# Minibinder variants against a Hyphomicrobiales cyclic nucleotide-binding protein

A lone tryptophan marked one end of the mostly helical site on the target, a cyclic nucleotide-binding protein from Hyphomicrobiales. The binder was a 77-residue minibinder with three helices. All structures and outcomes here were predicted by computer, and binding was never measured.

Target sequence: MALEDDVAKLARNGIFAALGPEALRLLAFSAETRILRAGDILFRRDDVSNGGFALLTGSVALDPSDHGVATARIVRPPALIGELALLTQTKRPATAIAREPSSVLRISQQLFRRILSEYPSSAERLQQSLAARLTGFTAELAAVWGDGPEPAEAARSEGE

Starting binder sequence: GDEELKEEVEEIMRDIVELIDILADDPKNKKLFALVKKVLKEIRAIAEEQPQVGVDVEKLEDLERSYDRVDREARAQ

Predicted starting complex, target first:
């Protein structure tokens, strides 16, 4: 898949859109491409992880059980998988299995941090975007709870 | 409802993971440290006062520990 197509797919995710085209191009160029056949396991539940994946083509099932049941959630492009691990070591909450021939970009924690360090204005835009979401969350809580944990319509103690 | 709040908390916790990593490389950003700490306290309050929402307490504990470590390192220079 051409680099420009990968950049466009990454930019459809709000986190990566904030980085801008130059940072995204370096990210897409530097990330490891993995090709998966149907049934290939991308990662297993409880694996310790230091990176995430951008799903470019195909589809992936996320199965939180050990049984490989058909009730797994299906993820399709454009999507990020296991993005929590871009930032810190975490255990995978589910096994990721390709449902069909698929391609992903593996984005290591080290690569992501390098991109932020080499593109300070992109890092600043990302920081501002994430901080705005937290501020919006706080404002929504105040509106629902009437300033923090206070119940808005006194429904909390009566359960109505 | 409760399901919508749970999904929003999960999304905010993902954002916090990224912000903690940013703070590790920007230890003088006192405003961002304060914002993240405030939101972690708000999520903790939801977990304790609204248990039916189903906040992932194990993940919240991981975030709180990660925040504390980064905050301590920032203060130590």
């Amino acid at each position: 898949m051409a680099l420009e197509d990968d950049v466009a797919k990454l930019a459809r995710n709000g986190i990566f859109a904030a980085l801008g085209p130059e940072a995204l191009r370096l990210l897409a160029f530097s990330a490891e491409t993995r090709i998966l056949r149907a049934g290939d396991i991308l990662f297993r539940r409880d694996d310790v992880s230091n990176g995430g994946f951008a799903l470019l083509t195909g589809s992936v099932a996320l199965d939180p059980s050990d049984h490989g049941v058909a009730t797994a959630r299906i993820v399709r492009p454009p999507a990020l998988i296991g993005e929590l691990a871009l930032l810190t070591q975490t255990k995978r909450p589910a096994t990721a299995i390709a449902r069909e021939p698929s391609s992903v970009l593996r984005i290591s924690q080290q690569l992501f941090r390098r991109i932020l360090s080499e593109y300070p204005s992109s890092a600043e835009r990302l920081q501002q975007s994430l901080a705005a979401r937290l501020t919006g969350f706080t404002a929504e809580l105040a509106a629902v709870w009437g300033d923090g944990p206070e119940p808005a319509e006194a429904a909390r103690s009566e359960g109505e | 409802g409760d399901e919508e709040l749970k999904e929003e908390v999960e999304e905010i916790m993902r954002d916090i993971v990224e912000l903690i990593d940013i703070l590790a490389d920007d230890p003088k950003n006192k405003k961002l440290f304060a914002l993240v700490k405030k939101v972690l306290k708000e999520i903790r309050a939801i977990a304790e006062e609204q248990p039916q929402v189903g906040v992932d307490v194990e993940k919240l504990e991981d975030l709180e520990r990660s925040y504390d470590r980064v905050d301590r390192e920032a203060r130590a220079q």

Round 1. Changing binder valine 17 to alanine, in helix 1, was predicted to be neutral. Valine had rested against target Leu84 and Leu87, whereas alanine only grazed target Thr88, and binder Asn29 lost its hydrogen bond to target Gln127. These contacts seemed dispensable, and the starting sequence remained the best design so far.

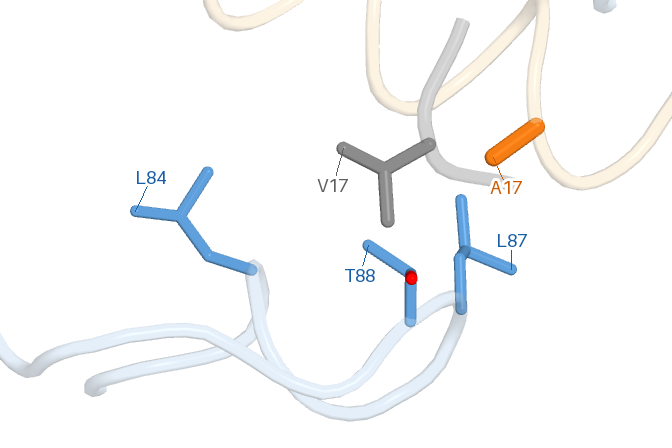
Binder valine 17 to alanine, with the old side chain in gray, the new one in orange, and target Leu84, Leu87 and Thr88 in blue. In every panel, a dashed line is a polar contact in that particular model; some don't hold up in repeat predictions, and the text doesn't count them.

Round 2. Aspartate 21 to serine, also in helix 1, came out neutral and was not kept. A salt bridge with target Arg113 gave way to contact with target Phe112. Binder Val17 and Ile22 gained contacts with target Glu83 and Leu116, respectively, while binder Arg14 lost its salt bridge to Glu83. Gains and losses may have balanced.

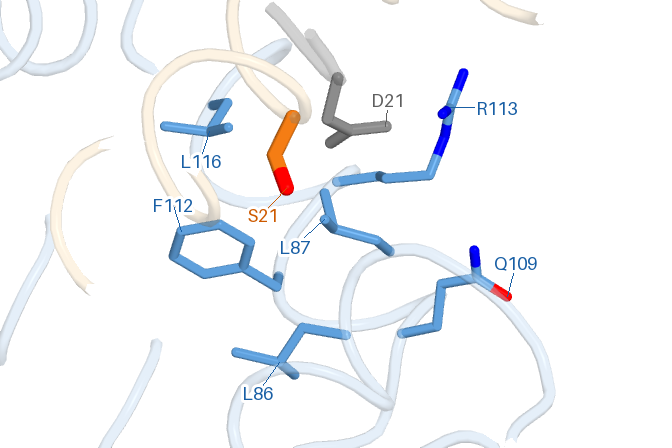
Binder aspartate 21 to serine, with target Leu86, Leu87, Phe112 and Arg113.

Round 3. Shortening isoleucine 12 to valine in helix 1 had no predicted effect. Both side chains lay against target Leu134 and Phe137, so the smaller one apparently covered this nonpolar patch adequately. Isoleucine stayed.

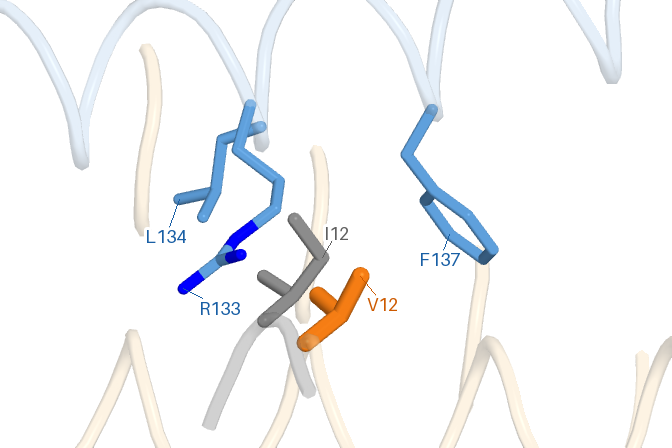
Binder isoleucine 12 to valine, with target Arg133, Leu134 and Phe137.

Round 4. The charge reversal of lysine 59 to glutamate, in helix 3, was predicted to be neutral and was set aside. Lysine had touched target Leu84, while glutamate found no lasting partner. Elsewhere, binder Ile12 gained contact with target Arg133.

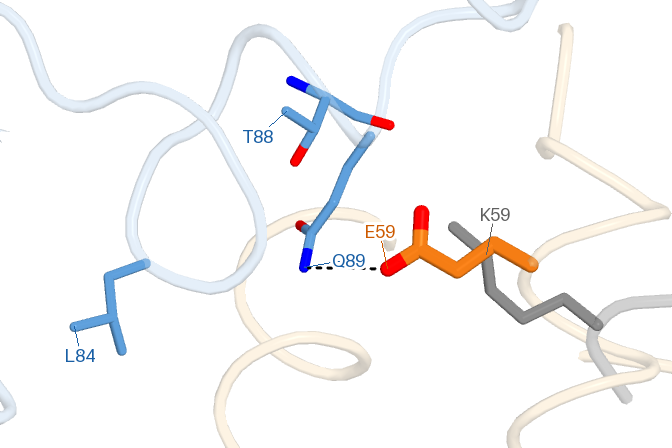
Binder lysine 59 to glutamate, with target Leu84, Thr88 and Gln89.

Round 5. For isoleucine 16 to leucine in helix 1, the prediction was neutral. Either isomer met target Leu134, suggesting that the position of the branch mattered little. Isoleucine was retained.

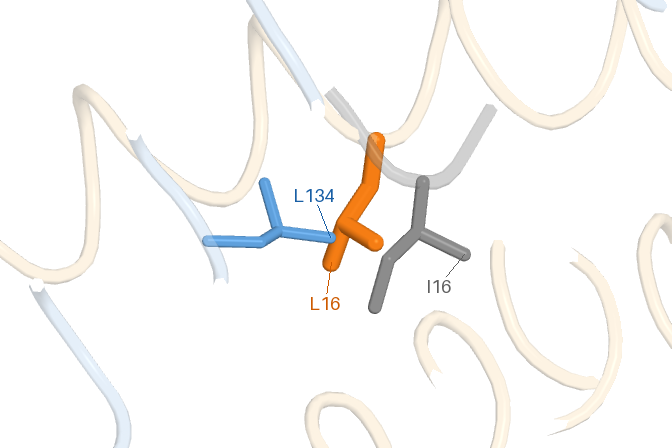
Binder isoleucine 16 to leucine, with target Leu134.

Round 6. Mutating glutamate 8 to tyrosine, early in helix 1, made no predicted difference. Glutamate had leaned on target Phe137 near the like charge of target Glu140. Tyrosine contacted both without that repulsion, which had presumably cost little. The mutation was dropped.

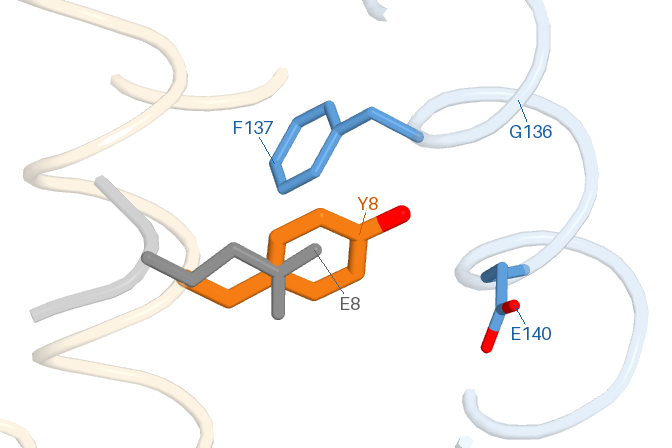
Binder glutamate 8 to tyrosine, with target Phe137 and Glu140.

Round 7. Aspartate 62 to isoleucine, in helix 3, was predicted to be beneficial. Aspartate had made no stable contact, but isoleucine reached target Leu84, probably giving it a better nonpolar partner. Binder Val17 shifted from Leu84 to target Glu83, which lost its salt bridge with binder Arg14. Binder Ile12 and Asp21 also gained contacts with target Arg133 and Phe112, respectively. This became the best design so far.

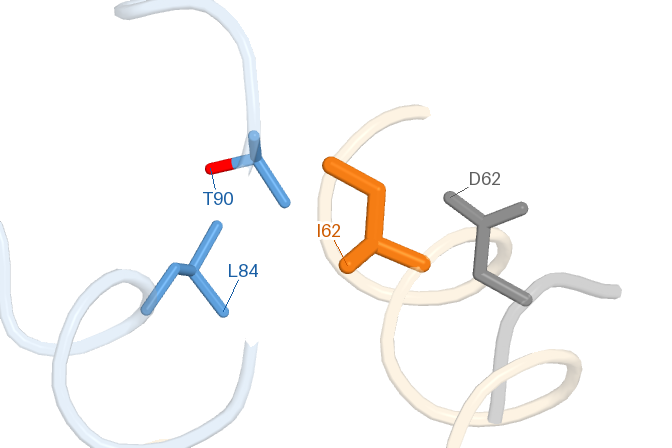
Binder aspartate 62 to isoleucine, with target Leu84 and Thr90.

Round 8. Leucine 35 to tyrosine, in helix 2, was predicted to be strongly deleterious and was rejected. Leucine had nestled against target Ala131 and Leu134, which tyrosine only brushed. Binder Lys38 and Glu42 lost their packing against target Thr138, and binder Lys59 lost a salt bridge to target Glu83. The ring may have been too bulky for the space between the helices.

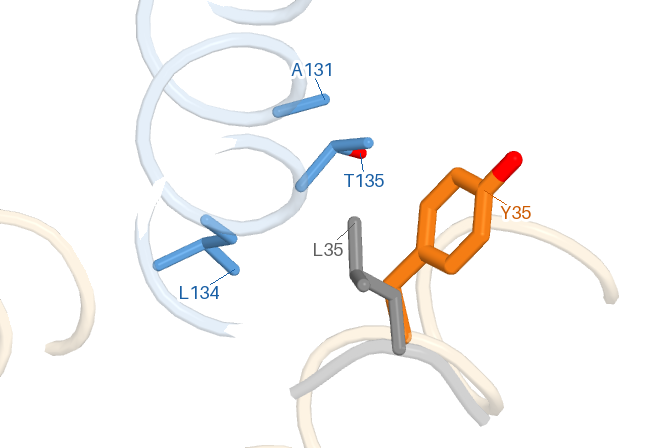
Binder leucine 35 to tyrosine, with target Ala131, Leu134 and Thr135.

Round 9. Trimming isoleucine 46 to valine in helix 2 was neutral in the prediction. In the best design so far, isoleucine touched target Leu141. Valine touched target Trp145 as well, but the added contact brought no evident advantage, and isoleucine stayed.

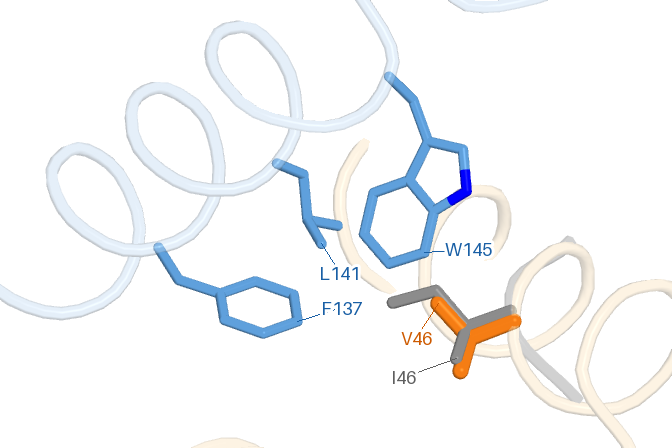
Binder isoleucine 46 to valine, with target Phe137, Leu141 and Trp145.

Round 10. Glutamate 18 to phenylalanine, in helix 1, was predicted to be strongly beneficial. Glutamate had sat among target Ile15, Phe112 and Leu130, a greasy setting for a charge. Phenylalanine kept those neighbors and added target Leu80 and Leu86. It likely filled a hydrophobic pocket while avoiding the cost of stripping water from a carboxylate. Phe18 was carried forward with Ile62.

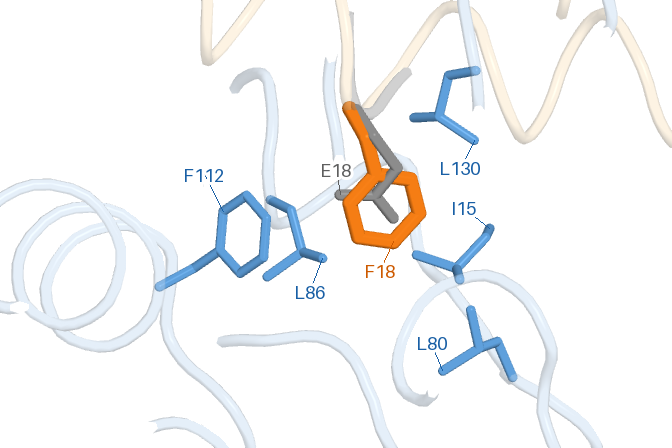
Binder glutamate 18 to phenylalanine, with target Ile15, Leu80, Leu86, Phe112 and Leu130.

Round 11. At the end of helix 1, aspartate 25 to tyrosine gave a neutral prediction and was not adopted. Aspartate had scarcely reached target Arg113, whereas the ring lay against it, and binder Ile22 gained contact with target Leu116. The extra packing appeared to add little.

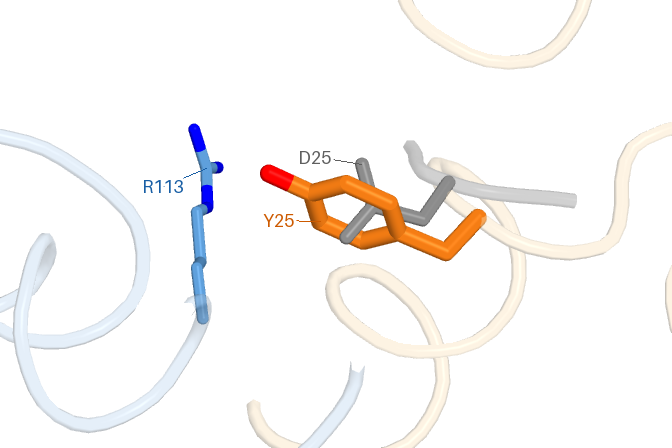
Binder aspartate 25 to tyrosine, with target Arg113.

Round 12. Changing glutamate 11 to tyrosine in helix 1 was predicted to be neutral. The salt bridge to target Arg133 disappeared, and tyrosine formed no consistent contact. Binder Asp15, another partner of that arginine, may have been enough. Glutamate remained.

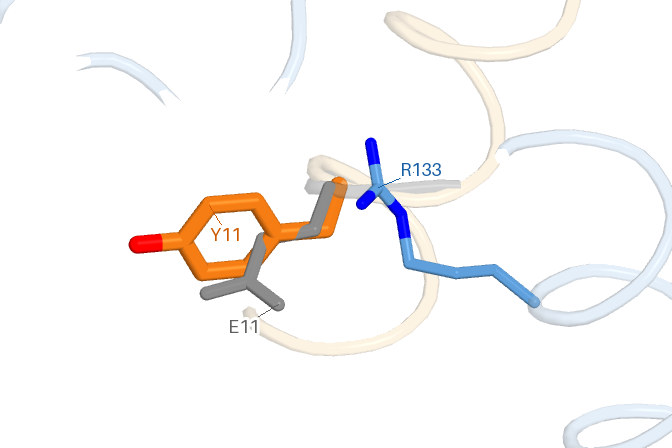
Binder glutamate 11 to tyrosine, with target Arg133.

Round 13. Leucine 35 to valine left the prediction essentially unchanged and was not kept. Valine held on to target Leu134 but no longer reached target Ala131. This helix 2 position seemed to accept a smaller side chain more readily than a larger one.

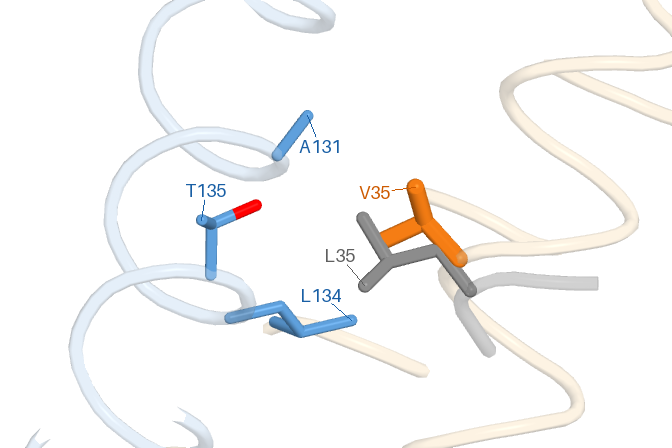
Binder leucine 35 to valine, with target Ala131, Leu134 and Thr135.

Round 14. The predicted effect of glutamate 8 to isoleucine was neutral. Isoleucine preserved the contact with target Phe137 and removed the charge near target Glu140, while binder Phe18 lost touch with target Leu130. As with tyrosine, relieving the repulsion gave no clear return, so glutamate stayed.

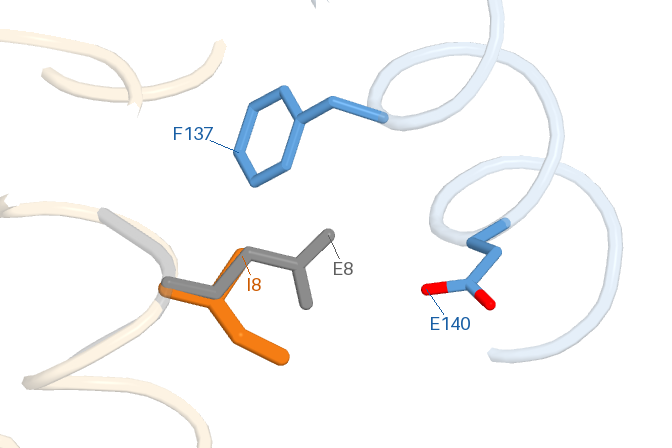
Binder glutamate 8 to isoleucine, with target Phe137 and Glu140.

Round 15. Leucine 19 to methionine, in helix 1, was predicted to be neutral. Leucine had contacted target Gln127, Leu130 and Leu134. The more flexible methionine met target Leu130 and Ala131, and binder Phe18 parted from Leu130. One nonpolar arrangement seemed as good as the other, and leucine was retained.

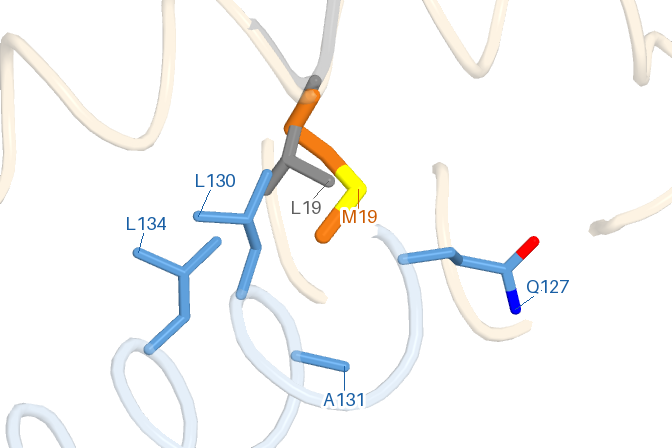
Binder leucine 19 to methionine, with target Gln127, Leu130, Ala131 and Leu134.

Round 16. Cutting leucine 35 to alanine came out neutral and was not carried forward. Alanine lost target Ala131 and only skimmed target Leu134, while binder Ile16 and Ile46 lost contact with target Leu134 and Trp145, respectively. Since leucine's packing could be spared, the tyrosine penalty more plausibly came from bulk.

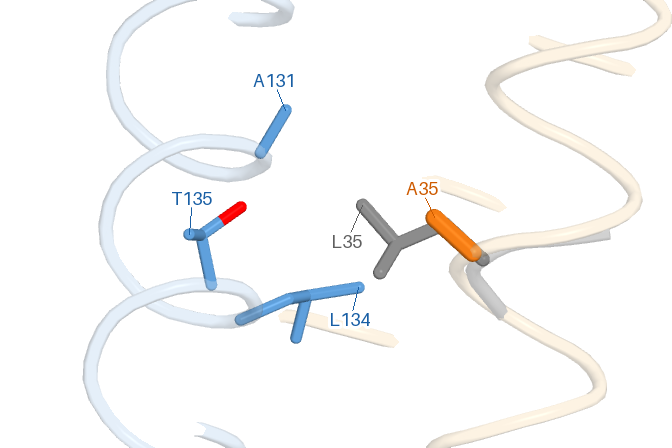
Binder leucine 35 to alanine, with target Ala131, Leu134 and Thr135.

Round 17. In the loop after helix 1, aspartate 26 to threonine was predicted to be neutral. Aspartate had made only glancing contact with target Gln127, and threonine made none that persisted. Binder Leu19 also lost contact with Gln127. The position appeared peripheral and was left as aspartate.

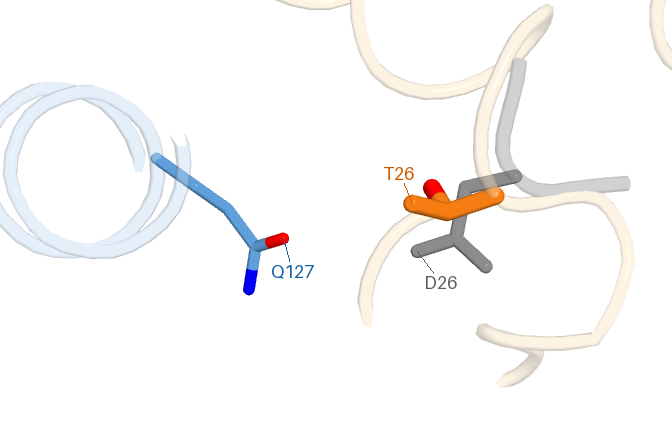
Binder aspartate 26 to threonine, with target Gln127.

Round 18. Glutamate 42 to isoleucine, in helix 2, had a neutral predicted outcome and was dropped. Isoleucine still touched target Thr138, but lost the hydrogen bond to it and the contact with target Leu141. Binder Ile46 separated from target Leu141 and Trp145, and binder Phe18 from target Leu130, while binder Ile22 reached target Leu116. The contacts did not explain why these losses were tolerated.

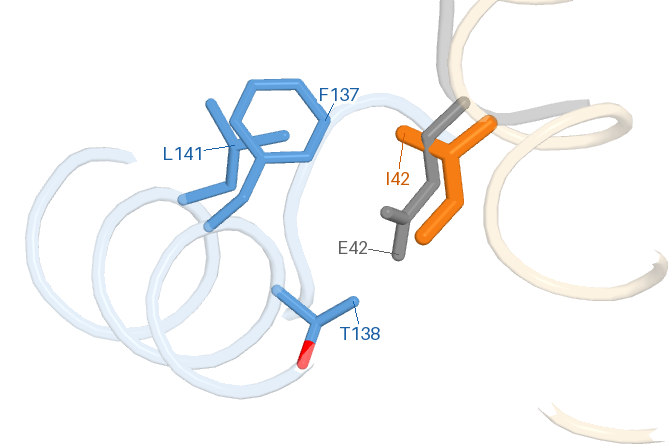
Binder glutamate 42 to isoleucine, with target Phe137, Thr138 and Leu141.

Round 19. Mutating aspartate 21 to isoleucine was predicted to be beneficial. Isoleucine gave up the salt bridge to target Arg113, kept contact with target Phe112 and added target Leu86 and Leu87. Binder Asp25 took over the pairing with Arg113, binder Phe18 traded target Leu130 for Glu83, and binder Arg14 lost contact with target Ile15. Serine had been neutral here, albeit in an earlier design, so the gain probably owed more to nonpolar packing than to charge removal. The mutation was kept.

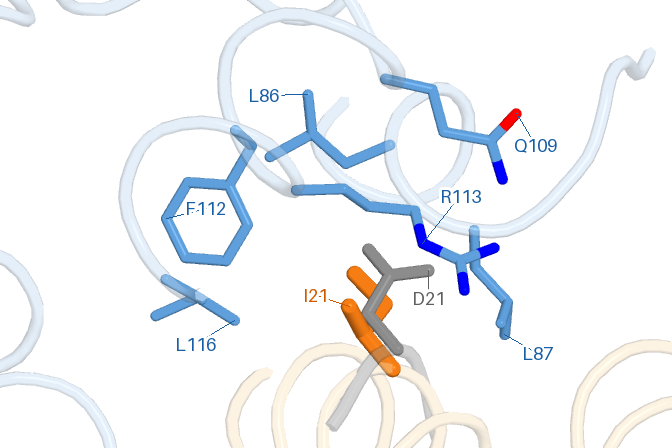
Binder aspartate 21 to isoleucine, with target Leu86, Leu87, Phe112 and Arg113.

The best design overall combined aspartate 62 to isoleucine, glutamate 18 to phenylalanine and aspartate 21 to isoleucine. It ranked far above the start, and its interface was predicted with confidence.

Final binder sequence: GDEELKEEVEEIMRDIVFLIIILADDPKNKKLFALVKKVLKEIRAIAEEQPQVGVDVEKLEILERSYDRVDREARAQ

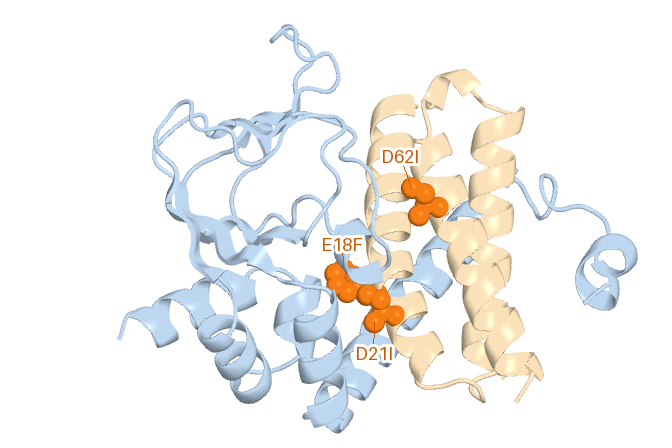
The final complex, with the target in pale blue, the binder in pale orange and the side chains that differ from the start as orange spheres.

Against this target, the predictions favored hydrophobic side chains in place of acidic ones facing the patch around target Leu80, Leu84, Leu86, Leu87 and Phe112. Phenylalanine at binder position 18 gave the largest gain, with isoleucines at 21 and 62 adding to the coverage. Binder Ile12, Ile16, Leu19, Leu35, Val39, Ile43 and Ile46 formed a second nonpolar surface along the target helix from Gln127 to Trp145, where the conservative swaps tried changed little. Binder Asp15 and Asp25 paired with target Arg133 and Arg113, although individual polar contacts were often expendable.

The predictions favored a small or medium aliphatic side chain at binder position 35. The features they suggested avoiding were a bulky ring such as tyrosine there, and a carboxylate facing the target's hydrophobic patch.